User: A histidine sits on a helix of my target, a RadC-like JAB domain-containing protein from Daejeonella, facing the sheet of an 87-residue minibinder.

Target: MKKVSDIKIIYTPKIKHSKLPEIFSAHEAHLLFRKSWDIGKLYLVEQFKAMYLNSNGKVLGIYEISSGGLTYTQVDTRLIFLGAIKCCATSIILAHNHPSGNREPSDSDLRITRRLKEAGRLLEINIWDHLIITPEGYTSMRVSKIIR

Starting binder: MTLQEALEEYFEEKGFEVIADTEPIDTEDYNYQLALLLEDEEGDNFLFSVEAKGENGELPEDKIEAVQDTILELVENDIGSARVFIN

How should I read the comparisons?

Expert: That histidine is target H27. Structures and outcomes alike are computed, not measured in an assay. Each design is built from and compared with the incumbent, the best so far. Substituted residues are the binder's, and the residues they contact are the target's.

User: Take Q33D+L37F+G80S. Q33 hydrogen-bonds to H27 and E28, L37 rests on L31, L32 and K35, and G80 grazes S18. Does this design retain less predicted affinity?

Expert: Yes, far less. No reliable binding pose emerges. Aspartate might repel target E28, but the blame cannot be assigned.

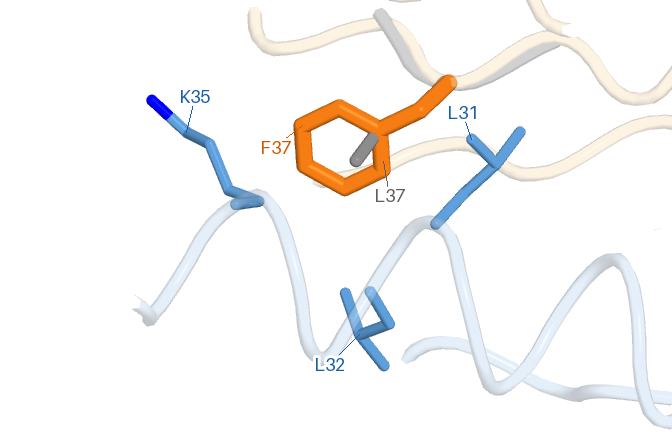
L37F beside target L31, L32 and K35, with the old side chain gray, the new orange and the target blue. Each close-up shows one of several predicted models, with close polar atoms joined by dashes; the text follows the consensus of the predictions, so the two can differ.

User: In E17S+I19S+D44V, E17 forms a salt bridge with K35, I19 touches L31 and K35, and D44 pairs with K19. What is the expected outcome?

Expert: Probably diminished binding, with an uncertain pose. Losing acidic partners for the target's lysines along with a hydrophobic contact plausibly adds up.

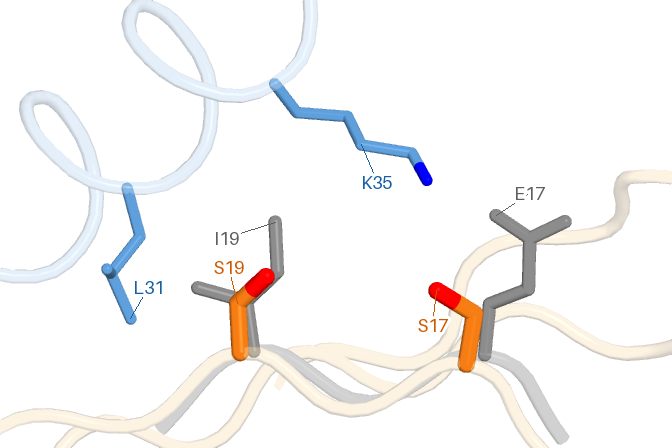
I19S and E17S near target L31 and K35.

User: E23 lies against H27 and Y138, hydrogen-bonding to the latter. A66 has no steady contact, and R83 rests on F24. Is the target predicted to be bound less tightly after E23F+A66L+R83E?

Expert: Yes, much less tightly, and the placement is unresolved. Phenylalanine cannot keep the hydrogen bond to Y138, which may contribute.

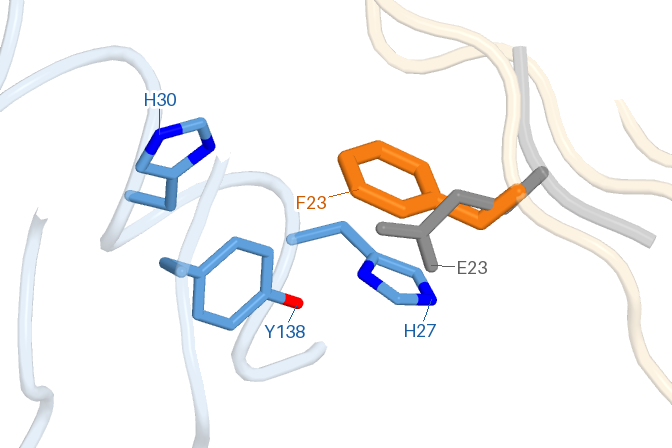
E23F with target H27, H30 and Y138.

User: D78 pairs with K19, S81 touches E22 and F24 and hydrogen-bonds to the E22 backbone, and A82 brushes F24. If built, would D78N+S81Q+A82Q beat the incumbent?

Expert: Probably not; it is predicted to fall far short, without a dependable pose. A salt bridge is removed, and the glutamines may crowd the target loop.

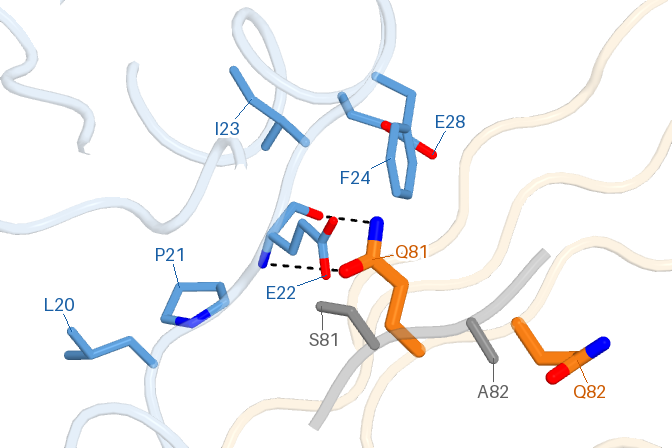
S81Q and A82Q along target L20 to F24.

User: I19F+Q33D changes the isoleucine on L31 and K35 and the glutamine bonded to H27 and E28. Does it retain less predicted affinity?

Expert: Yes, it retains less. The pose is too uncertain for contacts to explain why.

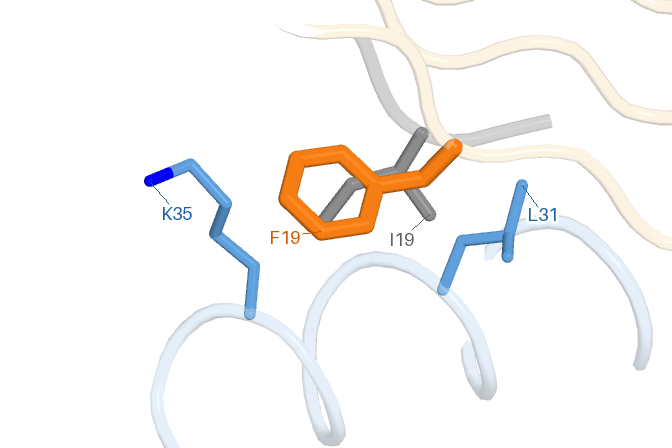
I19F against target L31 and K35.

User: I19F+G80S pairs that same isoleucine substitution with one at the glycine grazing S18. What is the expected outcome?

Expert: Probably improved binding, making this the incumbent. F19 keeps L31 and K35, while S80 touches K19 and hydrogen-bonds to the backbone of S18 and L20. Broader packing and a better anchored loop may outweigh what disappears: the salt bridges of binder E17 and D44, and A35's contact with L31.

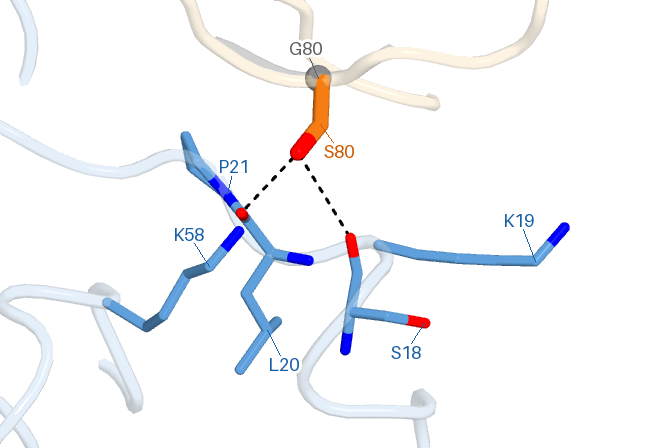
G80S near target S18, K19, L20, P21 and K58.

User: Q33 still bonds to H27 and E28, and L37 covers L31, L32 and K35. Is the target predicted to be bound less tightly after Q33D+L37F?

Expert: No, about equally tightly, so the incumbent stays. D33 bonds only to H27, and F37 touches L32 and K35. Binder E17 regains K35 as E39 loses it, and F19 reaches R34, so the changes may cancel. This sequence differs from the first design only by I19F, so F19 appears valuable in this background.

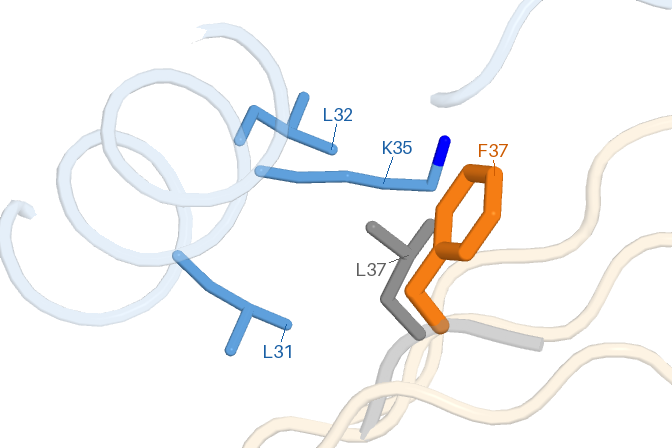
L37F with target L31, L32 and K35.

User: N45 skims K19, P21 and K35, L47 nestles against P21, E28 and L32, and S80 holds the target loop's backbone. Would N45E+L47G+S80Q beat the incumbent?

Expert: Probably not; predicted binding falls steeply, with no settled pose. Glycine likely leaves a hole where leucine fills the middle of the interface.

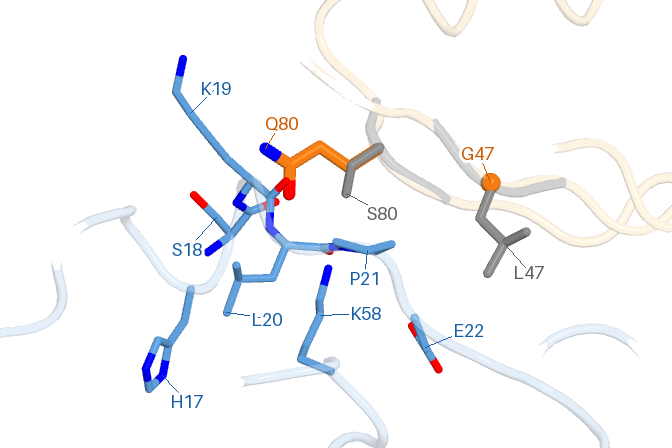
S80Q and L47G overlaid on the incumbent's pose, near target H17 to E22 and K58.

User: F19 lies on L31 and K35, and A35 against H27 and E28. Does F19Y+A35E retain less predicted affinity?

Expert: Yes, far less, and its position is unclear. Glutamate would bring bulk and negative charge next to target E28, though the tyrosine's hydroxyl could also matter.

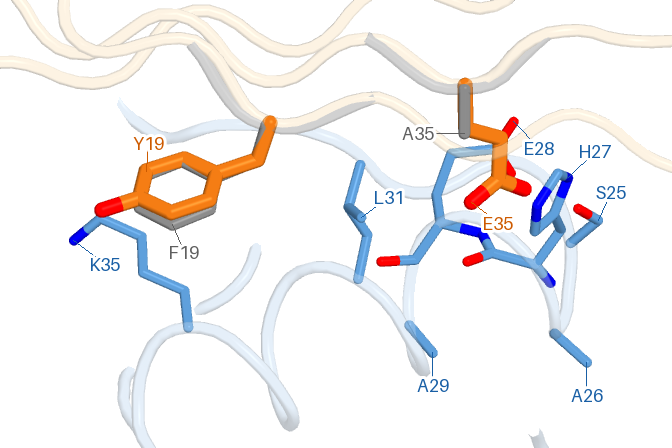
A35E and F19Y overlaid on the incumbent's pose, by target H27, E28, L31 and K35.

User: F19L+S80A replaces the ring on L31 and K35 and the serine bonded to S18 and L20. What is the expected outcome?

Expert: Probably unchanged binding, and neither substitution is kept. L19 touches only K35, A80 sits against K19 and L20, and binder S81 gains P21. Packing seems able to stand in for the serine's hydrogen bonds, and the ring looks dispensable here.

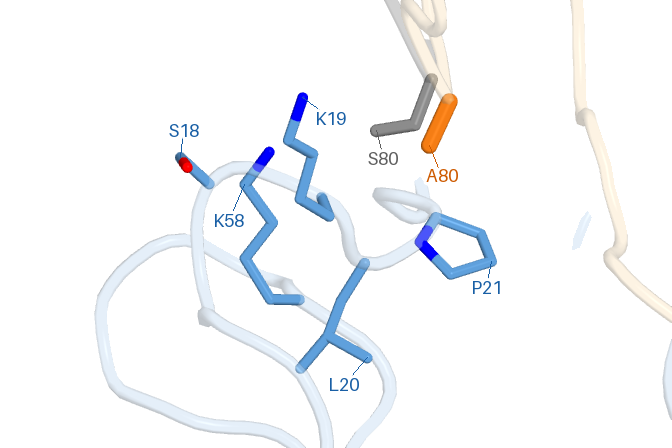
S80A near target S18, K19, L20, P21 and K58.

User: E23 meets H27 and Y138, A35 meets H27 and E28, L47 meets P21, E28 and L32, and S49 hydrogen-bonds to E28. Is the target predicted to be bound less tightly after E23T+A35F+L47N+S49L?

Expert: Yes, far less tightly, with no convincing pose. Target E28 loses a hydrogen-bond donor and gains bulky hydrophobic neighbours, while the leucine turns polar. Any of these could hurt.

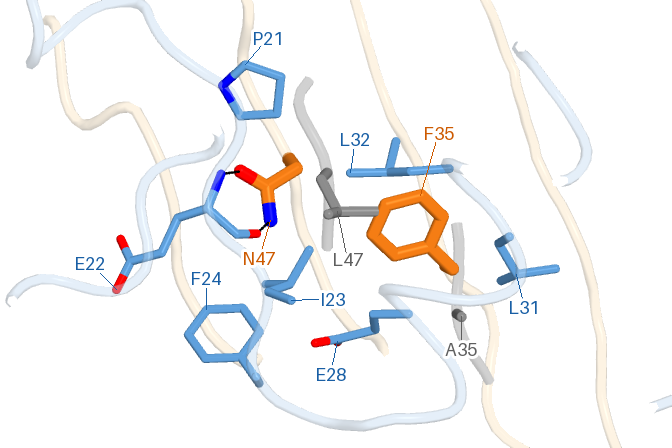
L47N and A35F near target P21, E28, L31 and L32.

User: L36 grazes L31, E39 pairs with K35, S81 holds E22 and touches F24, and A82 brushes F24. Would L36E+E39K+S81Y+A82D beat the incumbent?

Expert: Probably not; it is predicted to trail badly and has no clear pose. Lysine may repel target K35, and new charges in the strands may disturb the binder's fold.

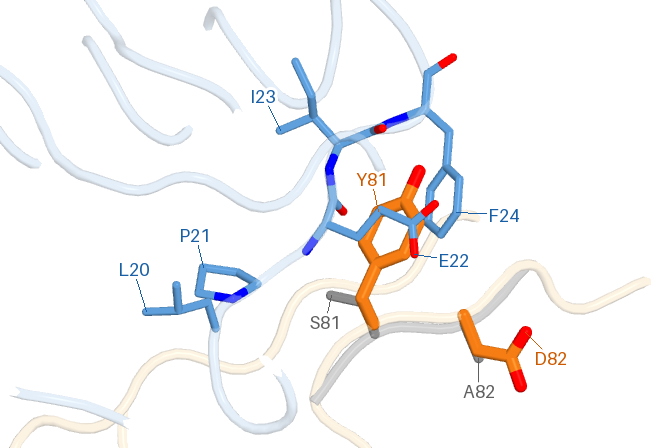
S81Y and A82D overlaid on the incumbent's pose, along target L20 to F24.

User: In E13D+L37F+E73D+I79E, only L37 has steady contacts, with L31, L32 and K35. Does it retain less predicted affinity?

Expert: No, it holds more and becomes the incumbent, carrying all four substitutions. F37 lies on L32 and K35, the others still lack steady contacts, and binder E39 stops packing against K35. These contacts don't explain the gain.

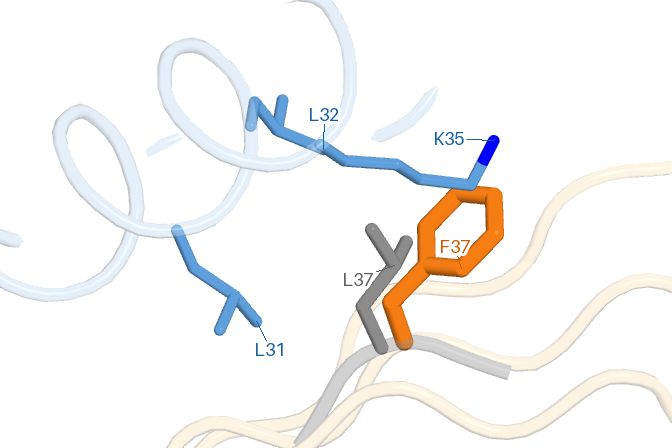
L37F beside target L31, L32 and K35.

User: D21, E23 and Q33 all touch H27, with E23 also bonding to Y138 and Q33 to E28. What is the expected outcome of D21N+E23W+Q33K?

Expert: Probably greatly diminished binding, with no trustworthy pose. Stripping acids from around the histidine and adding bulk may break up its polar surroundings.

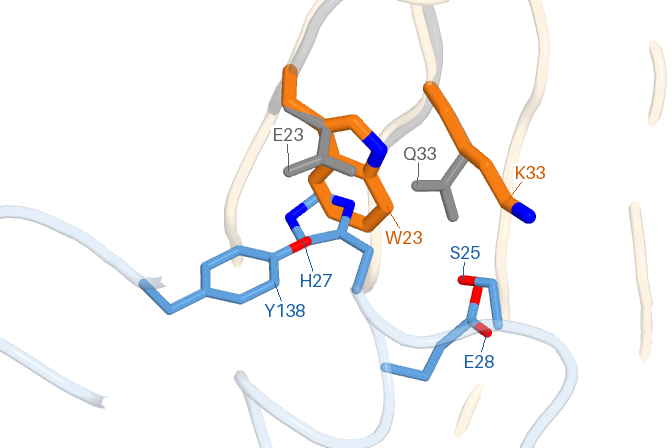
E23W and Q33K overlaid on the incumbent's pose, near target S25, H27, E28 and Y138.

User: Q33 bonds to H27 and E28, while E51 and A52 make no steady contact. Is the target predicted to be bound less tightly after Q33D+E51F+A52F?

Expert: No, more tightly, and this becomes the incumbent. D33 bonds to H27 alone, and neither phenylalanine steadily touches the target. Binder E17 and D44 regain their salt bridges and N45 meets P21, while A35 loses E28 and S81 loses F24. The sheet may sit differently, but Q33D has appeared in worse and level designs too, so it cannot take the credit.

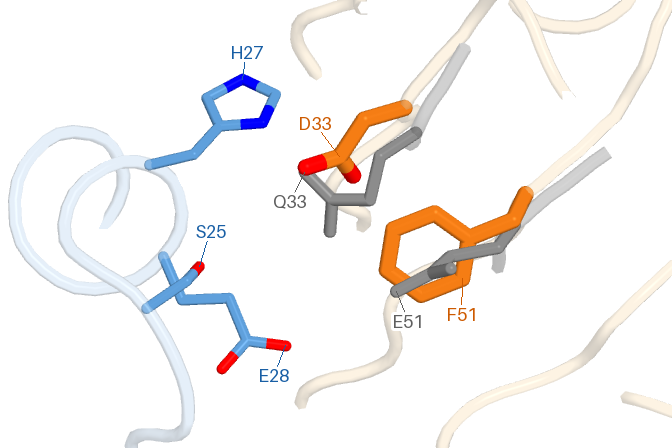
Q33D and E51F near target S25, H27 and E28.

User: E23 touches H27 and bonds to Y138, and S81 holds the E22 backbone. Would E23W+S81Y beat the incumbent?

Expert: Probably not; it is predicted to fall far short, with its placement in doubt. Large rings at both hydrogen-bonding positions may prevent a close approach.

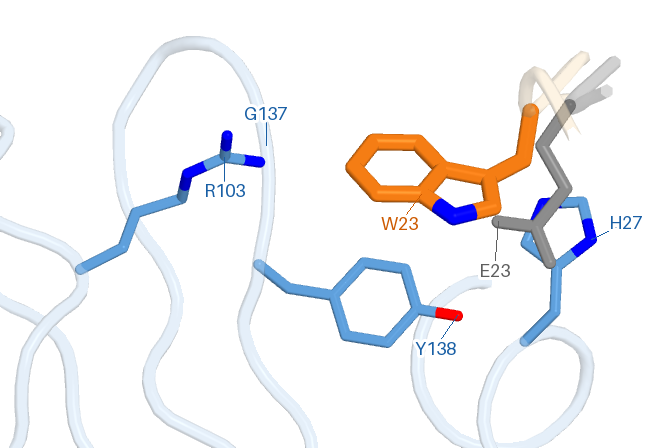
E23W with target H27, R103, G137 and Y138.

User: E23N+L47W+R83F alters that same glutamate, the leucine on P21, E28 and L32, and the arginine on F24. Does it retain less predicted affinity?

Expert: Yes, far less, and no firm pose appears. Asparagine may not reach Y138, and tryptophan may overfill the leucine's space.

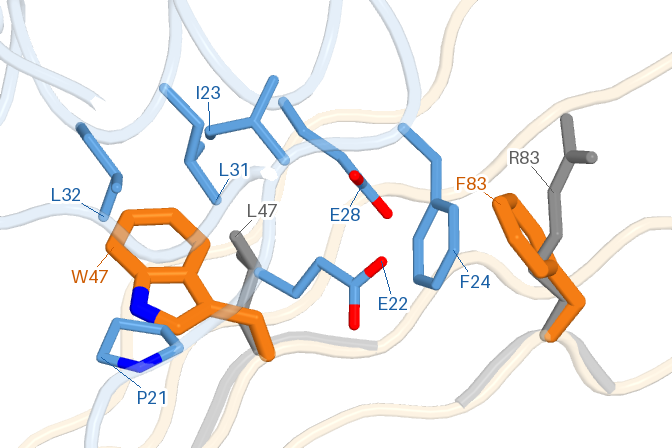
L47W and R83F overlaid on the incumbent's pose, near target P21, F24, E28 and L32.

User: Which design is best overall?

Expert: The one carrying E13D+I19F+Q33D+L37F+E51F+A52F+E73D+I79E+G80S. It has a confident modelled interface and is predicted to bind far better than the start.

Final binder: MTLQEALEEYFEDKGFEVFADTEPIDTEDYNYDLALFLEDEEGDNFLFSVFFKGENGELPEDKIEAVQDTILDLVENDESSARVFIN

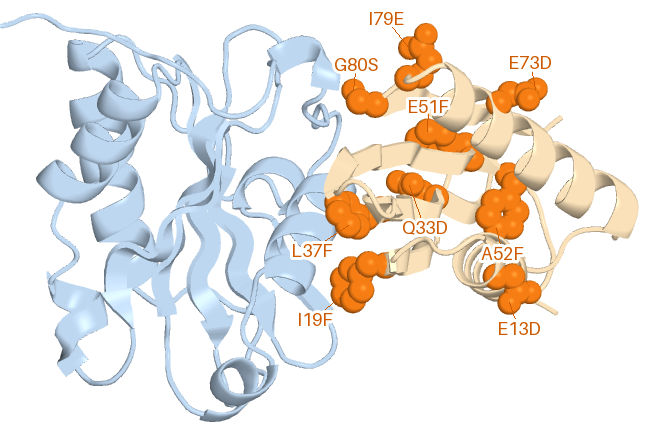
The final complex, with the target pale blue, the binder pale orange and substituted side chains as orange spheres.

User: What does this target want from a binder?

Expert: The predictions favor hydrophobic packing bordered by polar contacts. Binder F19 and F37 together cover target L31, L32, R34 and K35, although leucine can serve at either position. L47 fits against P21, E28 and L32, with small A35 against H27 and L31.

Around target H27 they favor binder D21, E23 and either aspartate or glutamine at 33, with E23 bonding to Y138 and S49 to E28. Binder E17 and D44 supply acids for target K35 and K19. Small residues at 80 and 81 suit the target loop: S80 bonds to the L20 backbone and K58, and S81 to the E22 backbone. Binder R83 rests on F24.

They disfavor replacing binder E23 or L47, enlarging A35 or S81, and removing the acids facing the target's lysines. Those changes always come bundled with others, so each warning is an inference.